The target is a ParB/Srx family N-terminal domain-containing protein from Burkholderiaceae.

Target sequence: METIRIDQLRPTQLTHGLREIRQKITGYQKLKGHALEMAIAEKPVPIVYGPGELPYAIDHHHVATALWRTHIKRVPVVLVKDLSTLSAAEFWS

Starting binder sequence: MEERIRRLIESIFEIRKDVVILEYERGEGELDRREVRRILRRARRLRRRIRRVYRRADPDQREELEFLLERVRNIERELRELLQ

A model of the two together, with the target as the first chain:
């Protein structure tokens, strides 16, 4: 299962509220073993590679935040596009 | 049995990655319906594989396998919704 360190992911938007994050935290805290493993695997974070080959999360930001807050340091990811050849101006436009 | 369950989780994850890609492509206006149907067939085969493992499992293992079956059924539902 392909994973990345959550502290190395860069956000592309501010898309999460505290209530949604707390609900996810509670959900993960109730699980252990294979059930926790499956719940984590069920919500991979879509990423792009941007300038400098840096990983940017383009969705599921509250999932990554909730995992981090439950002391889980890595999240499954899926690469949807490689945009690392764009300039910063092109990437953020 | 532990190894078998881990391999099933990995198989579900591989299909989940494809669903995420399909949802991204739909948002870009580029959804390929043939790919959705192909991945749906993979999910259905995985569900049948999980059921075969379930028949040989003890009660504790069956509880875990029921959880995995529900995850695959959710994937199938999501894929069917993409075809609507």
């Amino acid at each position: 299962m392909e994973t990345i360190r959550i502290d190395q992911l860069r956000p592309t938007q501010l898309t999460h509220g505290l209530r949604e994050i707390r609900q996810k935290i509670t959900g993960y805290q109730k699980l252990k073993g294979h059930a926790l493993e499956m719940a984590i695997a069920e919500k991979p974070v879509p990423i792009v590679y941007g300038p400098g080959e840096l990983p940017y999360a383009i969705d599921h930001h509250h999932v990554a935040t909730a995992l981090w807050r439950t002391h889980i340091k890595r999240v499954p990811v899926v690469l949807v596009k490689d945009l690392s050849t764009l300039s910063a101006a092109e990437f953020w436009s | 049995m532990e190894e078998r369950i881990r391999r099933l989780i990995e198989s579900i994850f591989e299909i989940r990655k494809d669903v995420v890609i399909l949802e991204y492509e739909r948002g870009e206006g580029e959804l390929d319906r043939r790919e959705v149907r192909r991945i749906l067939r993979r999910a259905r085969r995985l569900r049948r594989r999980i059921r075969r493992v379930y028949r040989r499992a003890d009660p504790d293992q069956r509880e875990e396998l029921e959880f995995l079956l529900e995850r695959v059924r959710n994937i199938e539902r999501e894929l069917r919704e993409l075809l609507q």

All structures and binding outcomes here are computed predictions, and none is measured.

With Phe13 to Tyr, the binder is predicted to grip the target about as well as before. The ring, on the binder's first helix, still rests against target Met1, Ala41 and Pro76, but trades contact with Pro44 for a hydrogen bond to the backbone of target Glu2. Binder Lys17 loses its salt bridge to that glutamate. Gains and losses may cancel, and the starting sequence remains the working design.

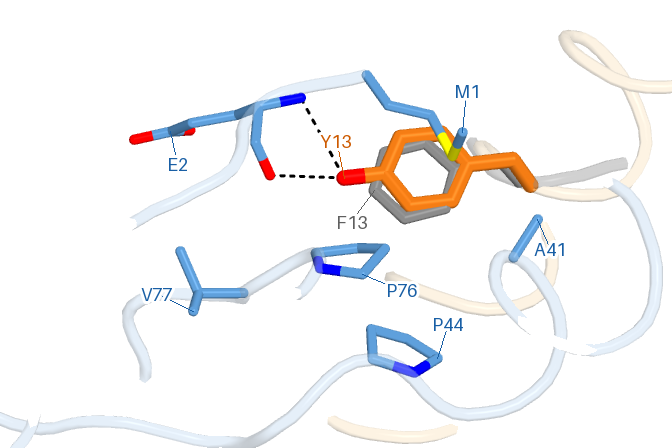
Phe13 to Tyr, with the old side chain gray, the new one orange, and target Met1, Glu2, Ala41, Pro44, Pro76 and Val77 blue. These views use one predicted model apiece and draw its polar contacts as dashes; the discussion ignores those that don't recur across predictions.

If the binder is given Glu2 to Ala, Arg6 to Tyr and Phe67 to Ala, it is expected to bind far worse. Binder Glu2 ordinarily hydrogen-bonds to target His34, Arg6 grazes target Glu37, and Phe67, on the third helix, covers target Ala35 and Met38. Alanine can replace neither the hydrogen bond nor the ring, but the mutant cannot be placed reliably, so the cause is uncertain.

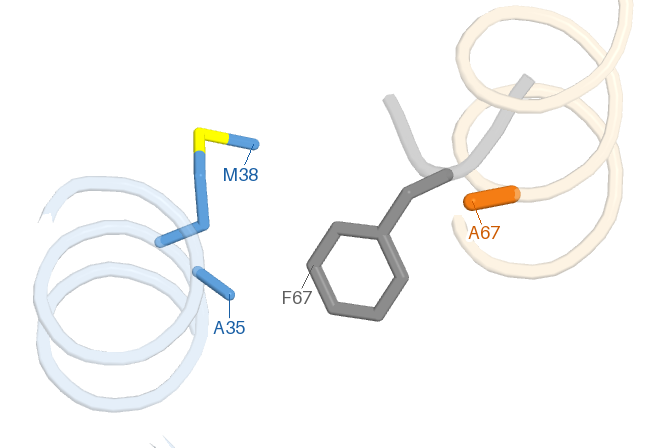
Phe67 to Ala beside target Ala35 and Met38.

Think of Arg71 to Lys as a predicted upgrade to binding. This third-helix residue stays against target Met38 and Glu42, although its salt bridge to Glu42 disappears and binder Glu78 comes near that like charge. The contacts do not explain the gain. The Lys71 mutant becomes the working design.

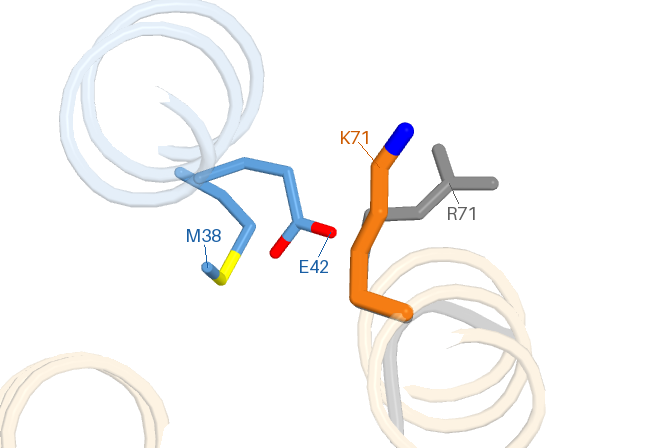
Arg71 to Lys beside target Met38 and Glu42.

With Glu2 to Arg, Ile5 to Phe and Ile9 to Thr, the modelled grip is far weaker. Phe5 still meets target His34, but Arg2 gives up the hydrogen bond to it. Where Ile9 spans target His34, Glu37 and Met38, the smaller, more polar threonine reaches only Met38. The binder shifts and its Arg6 loses a salt bridge to target Glu37, suggesting that this end of the first helix helps set its position.

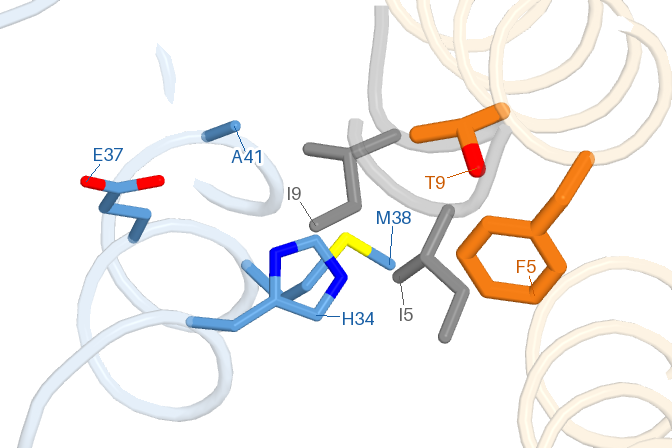
Ile9 to Thr and Ile5 to Phe near target His34, Glu37, Met38 and Ala41.

Given Val20 to Leu, Glu64 to Tyr and Leu68 to Met, the binder is predicted to bind much less well. Leu20 adds target Pro44 to its neighbours, and Met68 keeps contact with target Met38. Tyr64 lies against target His34 and Ala35 but lacks glutamate's hydrogen bond to the histidine, which binder Ile9 also leaves. The extra bulk may spoil the fit, though no one substitution can be blamed.

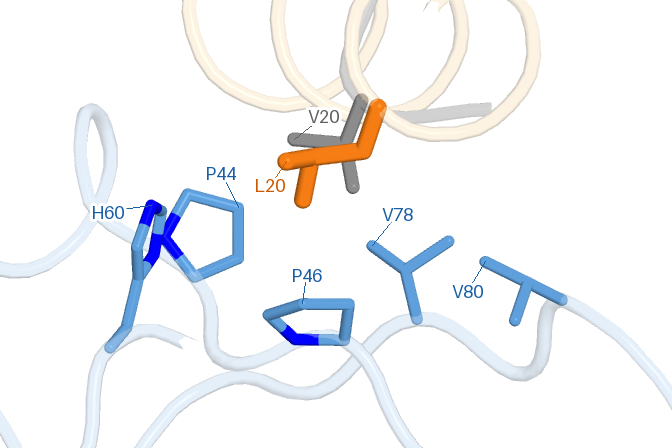
Val20 to Leu among target Pro44, Pro46, His60, Val78 and Val80.

Think of Lys17 to Arg as neutral for predicted binding. Either side chain leans from the first helix onto target Val78, plausibly because both carry their positive charge on a hydrocarbon stem. The working design keeps Lys17.

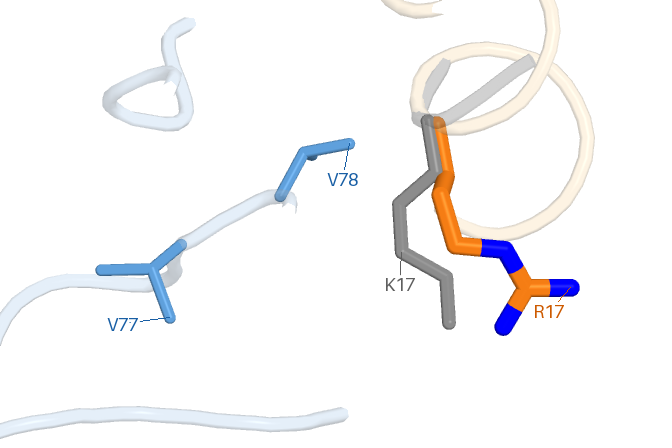
Lys17 to Arg beside target Val77 and Val78.

With Ile12 to Met, Phe13 to Leu and Glu64 to Leu, the binder's computed hold is far poorer. Met12 extends to target Glu42 while keeping Met38, but Leu13 retains only target Ala41, abandoning Met1, Pro44 and Pro76. Leu64 touches target His34 and Met38 without the former hydrogen bond. Leucine seems to supply neither the breadth of the ring nor the polarity of the acid.

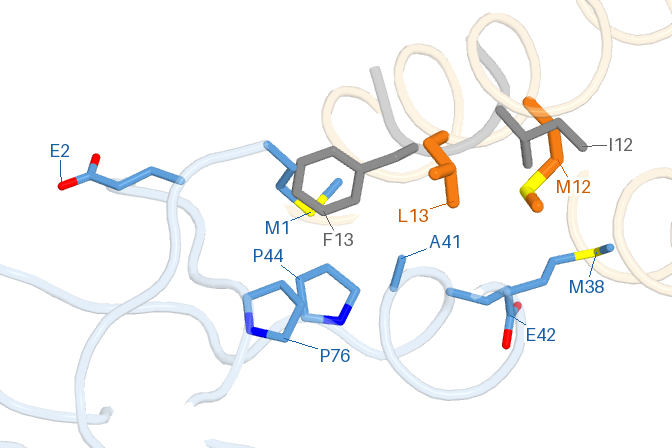
Phe13 to Leu and Ile12 to Met near target Met1, Met38, Ala41, Glu42, Pro44 and Pro76.

If the binder receives Arg6 to Lys, Ile12 to Tyr and Glu64 to Asn, much weaker binding is expected. The original residues respectively pair with target Glu37, touch target Met38 and hydrogen-bond to target His34. No dependable arrangement emerges for the mutant, so crowding by tyrosine and the shorter reach of the other two are only possibilities.

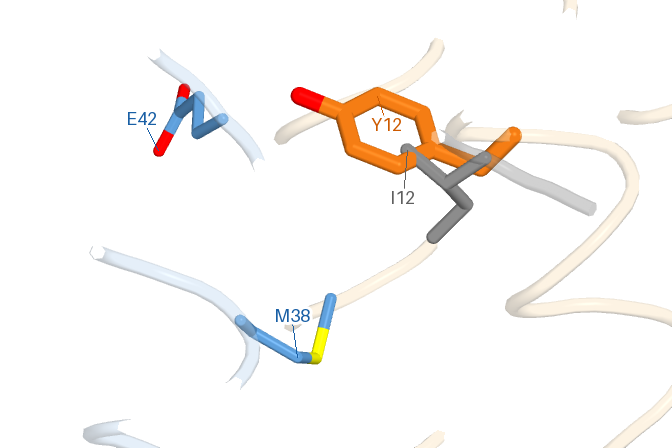
Ile12 to Tyr beside target Met38 and Glu42.

Think of Ile12 to Leu, Val20 to Leu and Tyr24 to Leu as a large predicted downgrade. In the working design, Ile12 meets target Met38, Val20 meets target Pro46 and Val78, and Tyr24 meets target Ile58 and Val80. The replacements are all hydrophobic, yet the mutant's placement is uncertain, which suggests that shape matters along this helix as well as oiliness.

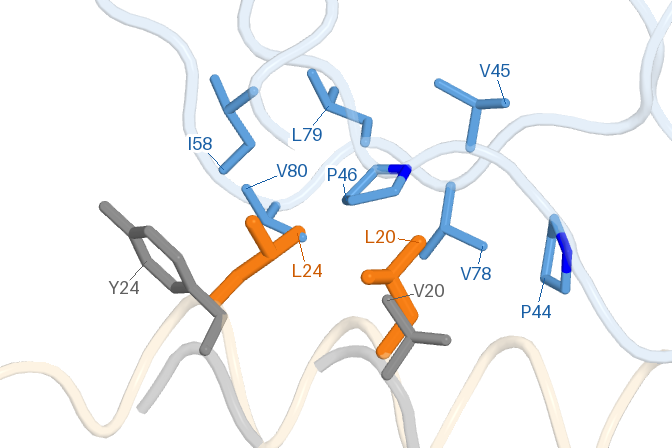
Val20 to Leu and Tyr24 to Leu, overlaid on the working design's pose, near target Pro44, Pro46, Ile58, Val78 and Val80.

With Glu2 to Gln, Ile5 to Leu and Lys71 to Glu, the binder is predicted to grip far worse. The first two alter partners of target His34, while the third puts an acid where lysine lies against target Met38 and Glu42. Charge repulsion is a reasonable guess, but there is no trustworthy model of the complex to check it against.

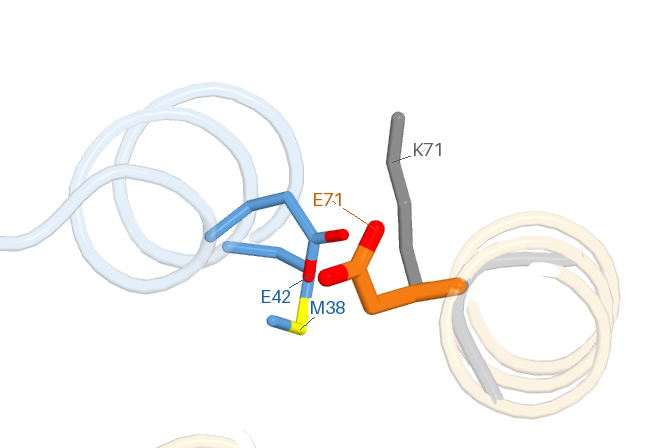
Lys71 to Glu, overlaid on the working design's pose, beside target Met38 and Glu42.

Given Glu10 to Lys, Phe13 to Glu and Leu68 to Gly, the binder is expected to bind much more weakly. Lys10 loses a glancing contact with target Met1, and Gly68 lets go of target Met38. Glu13 touches target Met1 and hydrogen-bonds to its backbone, but leaves Ala41, Pro44 and Pro76, and the binder moves. A carboxylate probably suits that nonpolar patch poorly, although its effect is not isolated.

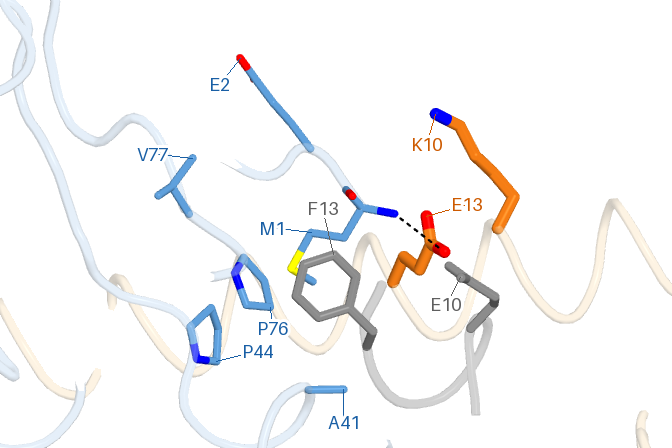
Phe13 to Glu and Glu10 to Lys near target Met1, Ala41, Pro44 and Pro76.

Think of Glu2 to Leu, Glu10 to Leu and Glu64 to Val as a downgrade to modelled binding. Position 10 only brushes target Met1 either way. Binder Glu2 and Glu64 both hydrogen-bond to target His34, whereas their nonpolar replacements scarcely reach it. A new contact between binder Phe67 and target Ala39 apparently fails to compensate.

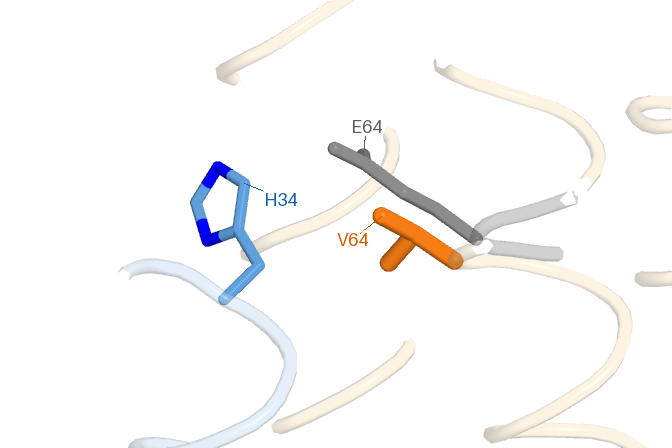
Glu64 to Val beside target His34.

With Arg16 to Asn, the predicted grip is far weaker. From the first helix, arginine lies along target Glu42 and Pro44, forming a salt bridge with the glutamate and a hydrogen bond to its backbone. Short, neutral asparagine is unlikely to reproduce this, and the single substitution leaves the binder without a convincing position on the target.

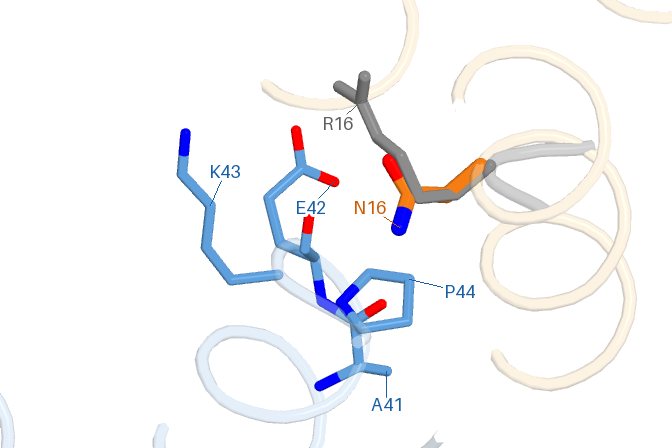
Arg16 to Asn, overlaid on the working design's pose, near target Ala41, Glu42, Lys43 and Pro44.

If the binder takes Lys17 to Glu, Glu25 to Arg and Lys71 to Arg, it is expected to bind far worse. Glu17 keeps target Val78 and adds Met1, while position 25 makes no lasting contact. Arg71 recovers the salt bridge to target Glu42 but leaves Met38. Binder Ile5 also parts from target His34, and binder Arg6 and Ile9 from target Glu37, a loosening that may underlie the decline.

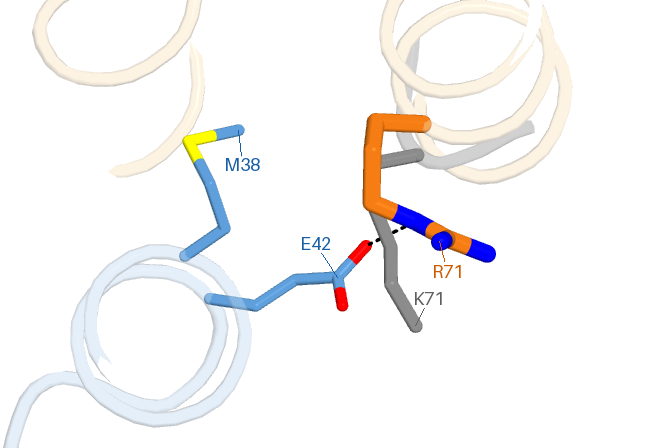
Lys71 to Arg beside target Met38 and Glu42.

Think of Glu10 to Ile as a steep downgrade in predicted binding. This first-helix glutamate only skims target Met1, yet the mutant has no well-defined bound arrangement. So slight a contact does not account for so large an effect.

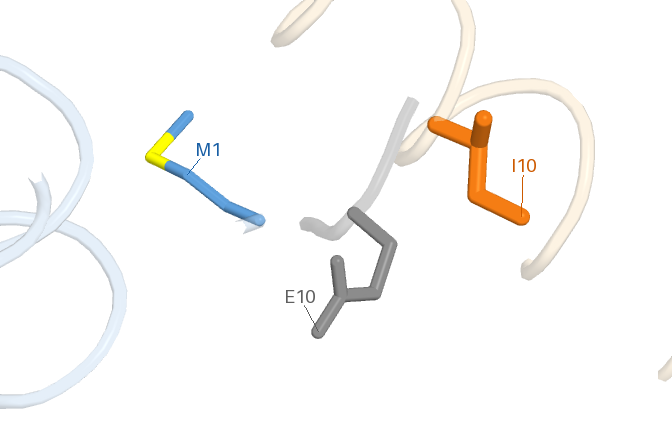
Glu10 to Ile beside target Met1.

With Glu23 to Gln, Asp58 to Asn and Lys71 to Arg, the computed grip is much poorer. Neither position 23, in the first helix, nor position 58, in a loop, engages the target steadily before or after. Arg71 again exchanges target Met38 for a salt bridge to Glu42, and the same first-helix contacts with target His34 and Glu37 lapse. Arginine may contribute in this setting, but the removal of two negative charges cannot be discounted.

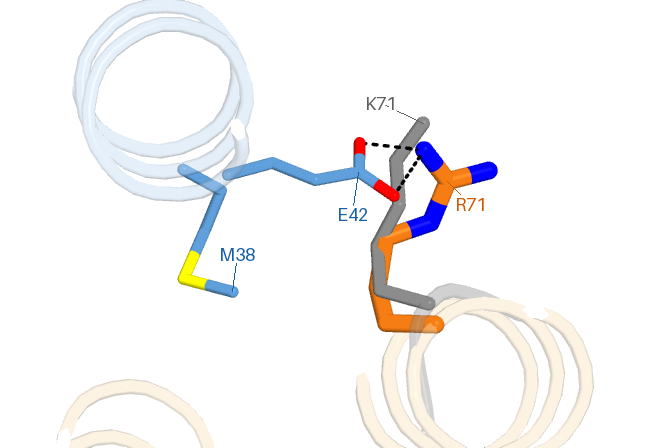
Lys71 to Arg, shown with target Met38 and Glu42.

If the binder is given Phe13 to Tyr, Leu68 to Gly and Lys71 to Arg, it is predicted to bind better. Tyr13 leaves target Ala41, keeps Met1, Pro44 and Pro76, and hydrogen-bonds to the backbones of target Glu2 and Val77. Gly68 hardly reaches target Met38, and Arg71 leaves it while pairing with target Glu42. Binder Ile12 gains contact with that glutamate, and binder Glu64 adds a hydrogen bond to the backbone of target His34. All three substitutions pass into the working design.

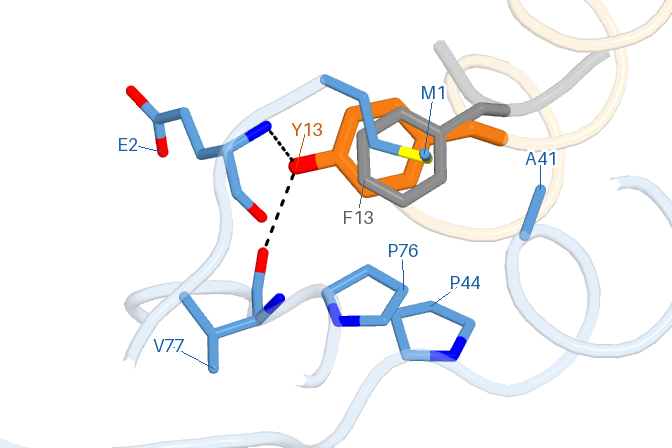
Phe13 to Tyr among target Met1, Glu2, Ala41, Pro44, Pro76 and Val77.

This mutant is the best overall, with a confidently modelled interface and far better predicted binding than the start.

Final binder sequence: MEERIRRLIESIYEIRKDVVILEYERGEGELDRREVRRILRRARRLRRRIRRVYRRADPDQREELEFGLERVRNIERELRELLQ

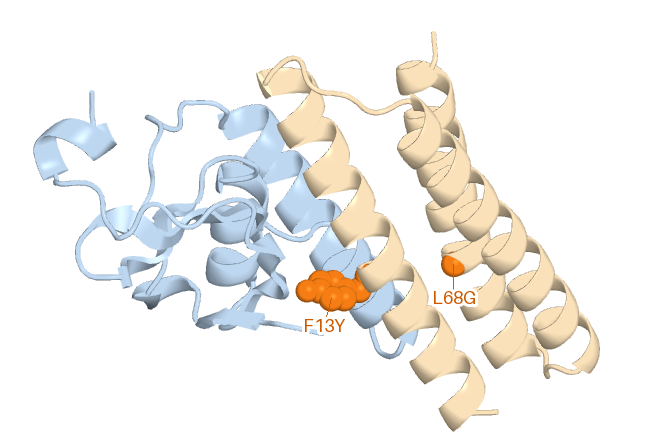
The whole final complex, with the target pale blue, the binder pale orange and side chains that differ from the start as orange spheres.

Because position 71 returns to arginine, the net substitutions are Phe13 to Tyr and Leu68 to Gly. Tyrosine alone changes little, so glycine makes the difference in its presence. Removing the leucine may let the helices settle into better hydrogen-bonding positions, but glycine is never tested alone, and it fares badly alongside Lys10 and Glu13.

The predictions favor an aromatic ring at binder position 13 against target Met1, Pro44 and Pro76, preferably a tyrosine that bonds to the target's backbone, accompanied by Gly68. They favor Arg16 against target Glu42 and a positive residue at 71, where the choice of lysine or arginine depends on the other substitutions. Target His34 is best served by hydrogen bonds from binder Glu2 and Glu64, with Ile5 alongside. Binder Ile9, Ile12 and Phe67 provide nonpolar cover for target Met38, while binder Val20, Ile21 and Tyr24 fit the surface around target Val78 and Val80. Binder position 17 accepts lysine or arginine.

The clearest substitutions to avoid are Arg16 to Asn and Glu10 to Ile, each predicted to be very costly alone. On the weaker evidence of combined substitutions, the predictions also disfavor removing the ring at binder position 13, placing an acid at 71, reshaping the first helix's hydrophobic side chains, and depriving target His34 of its polar partners.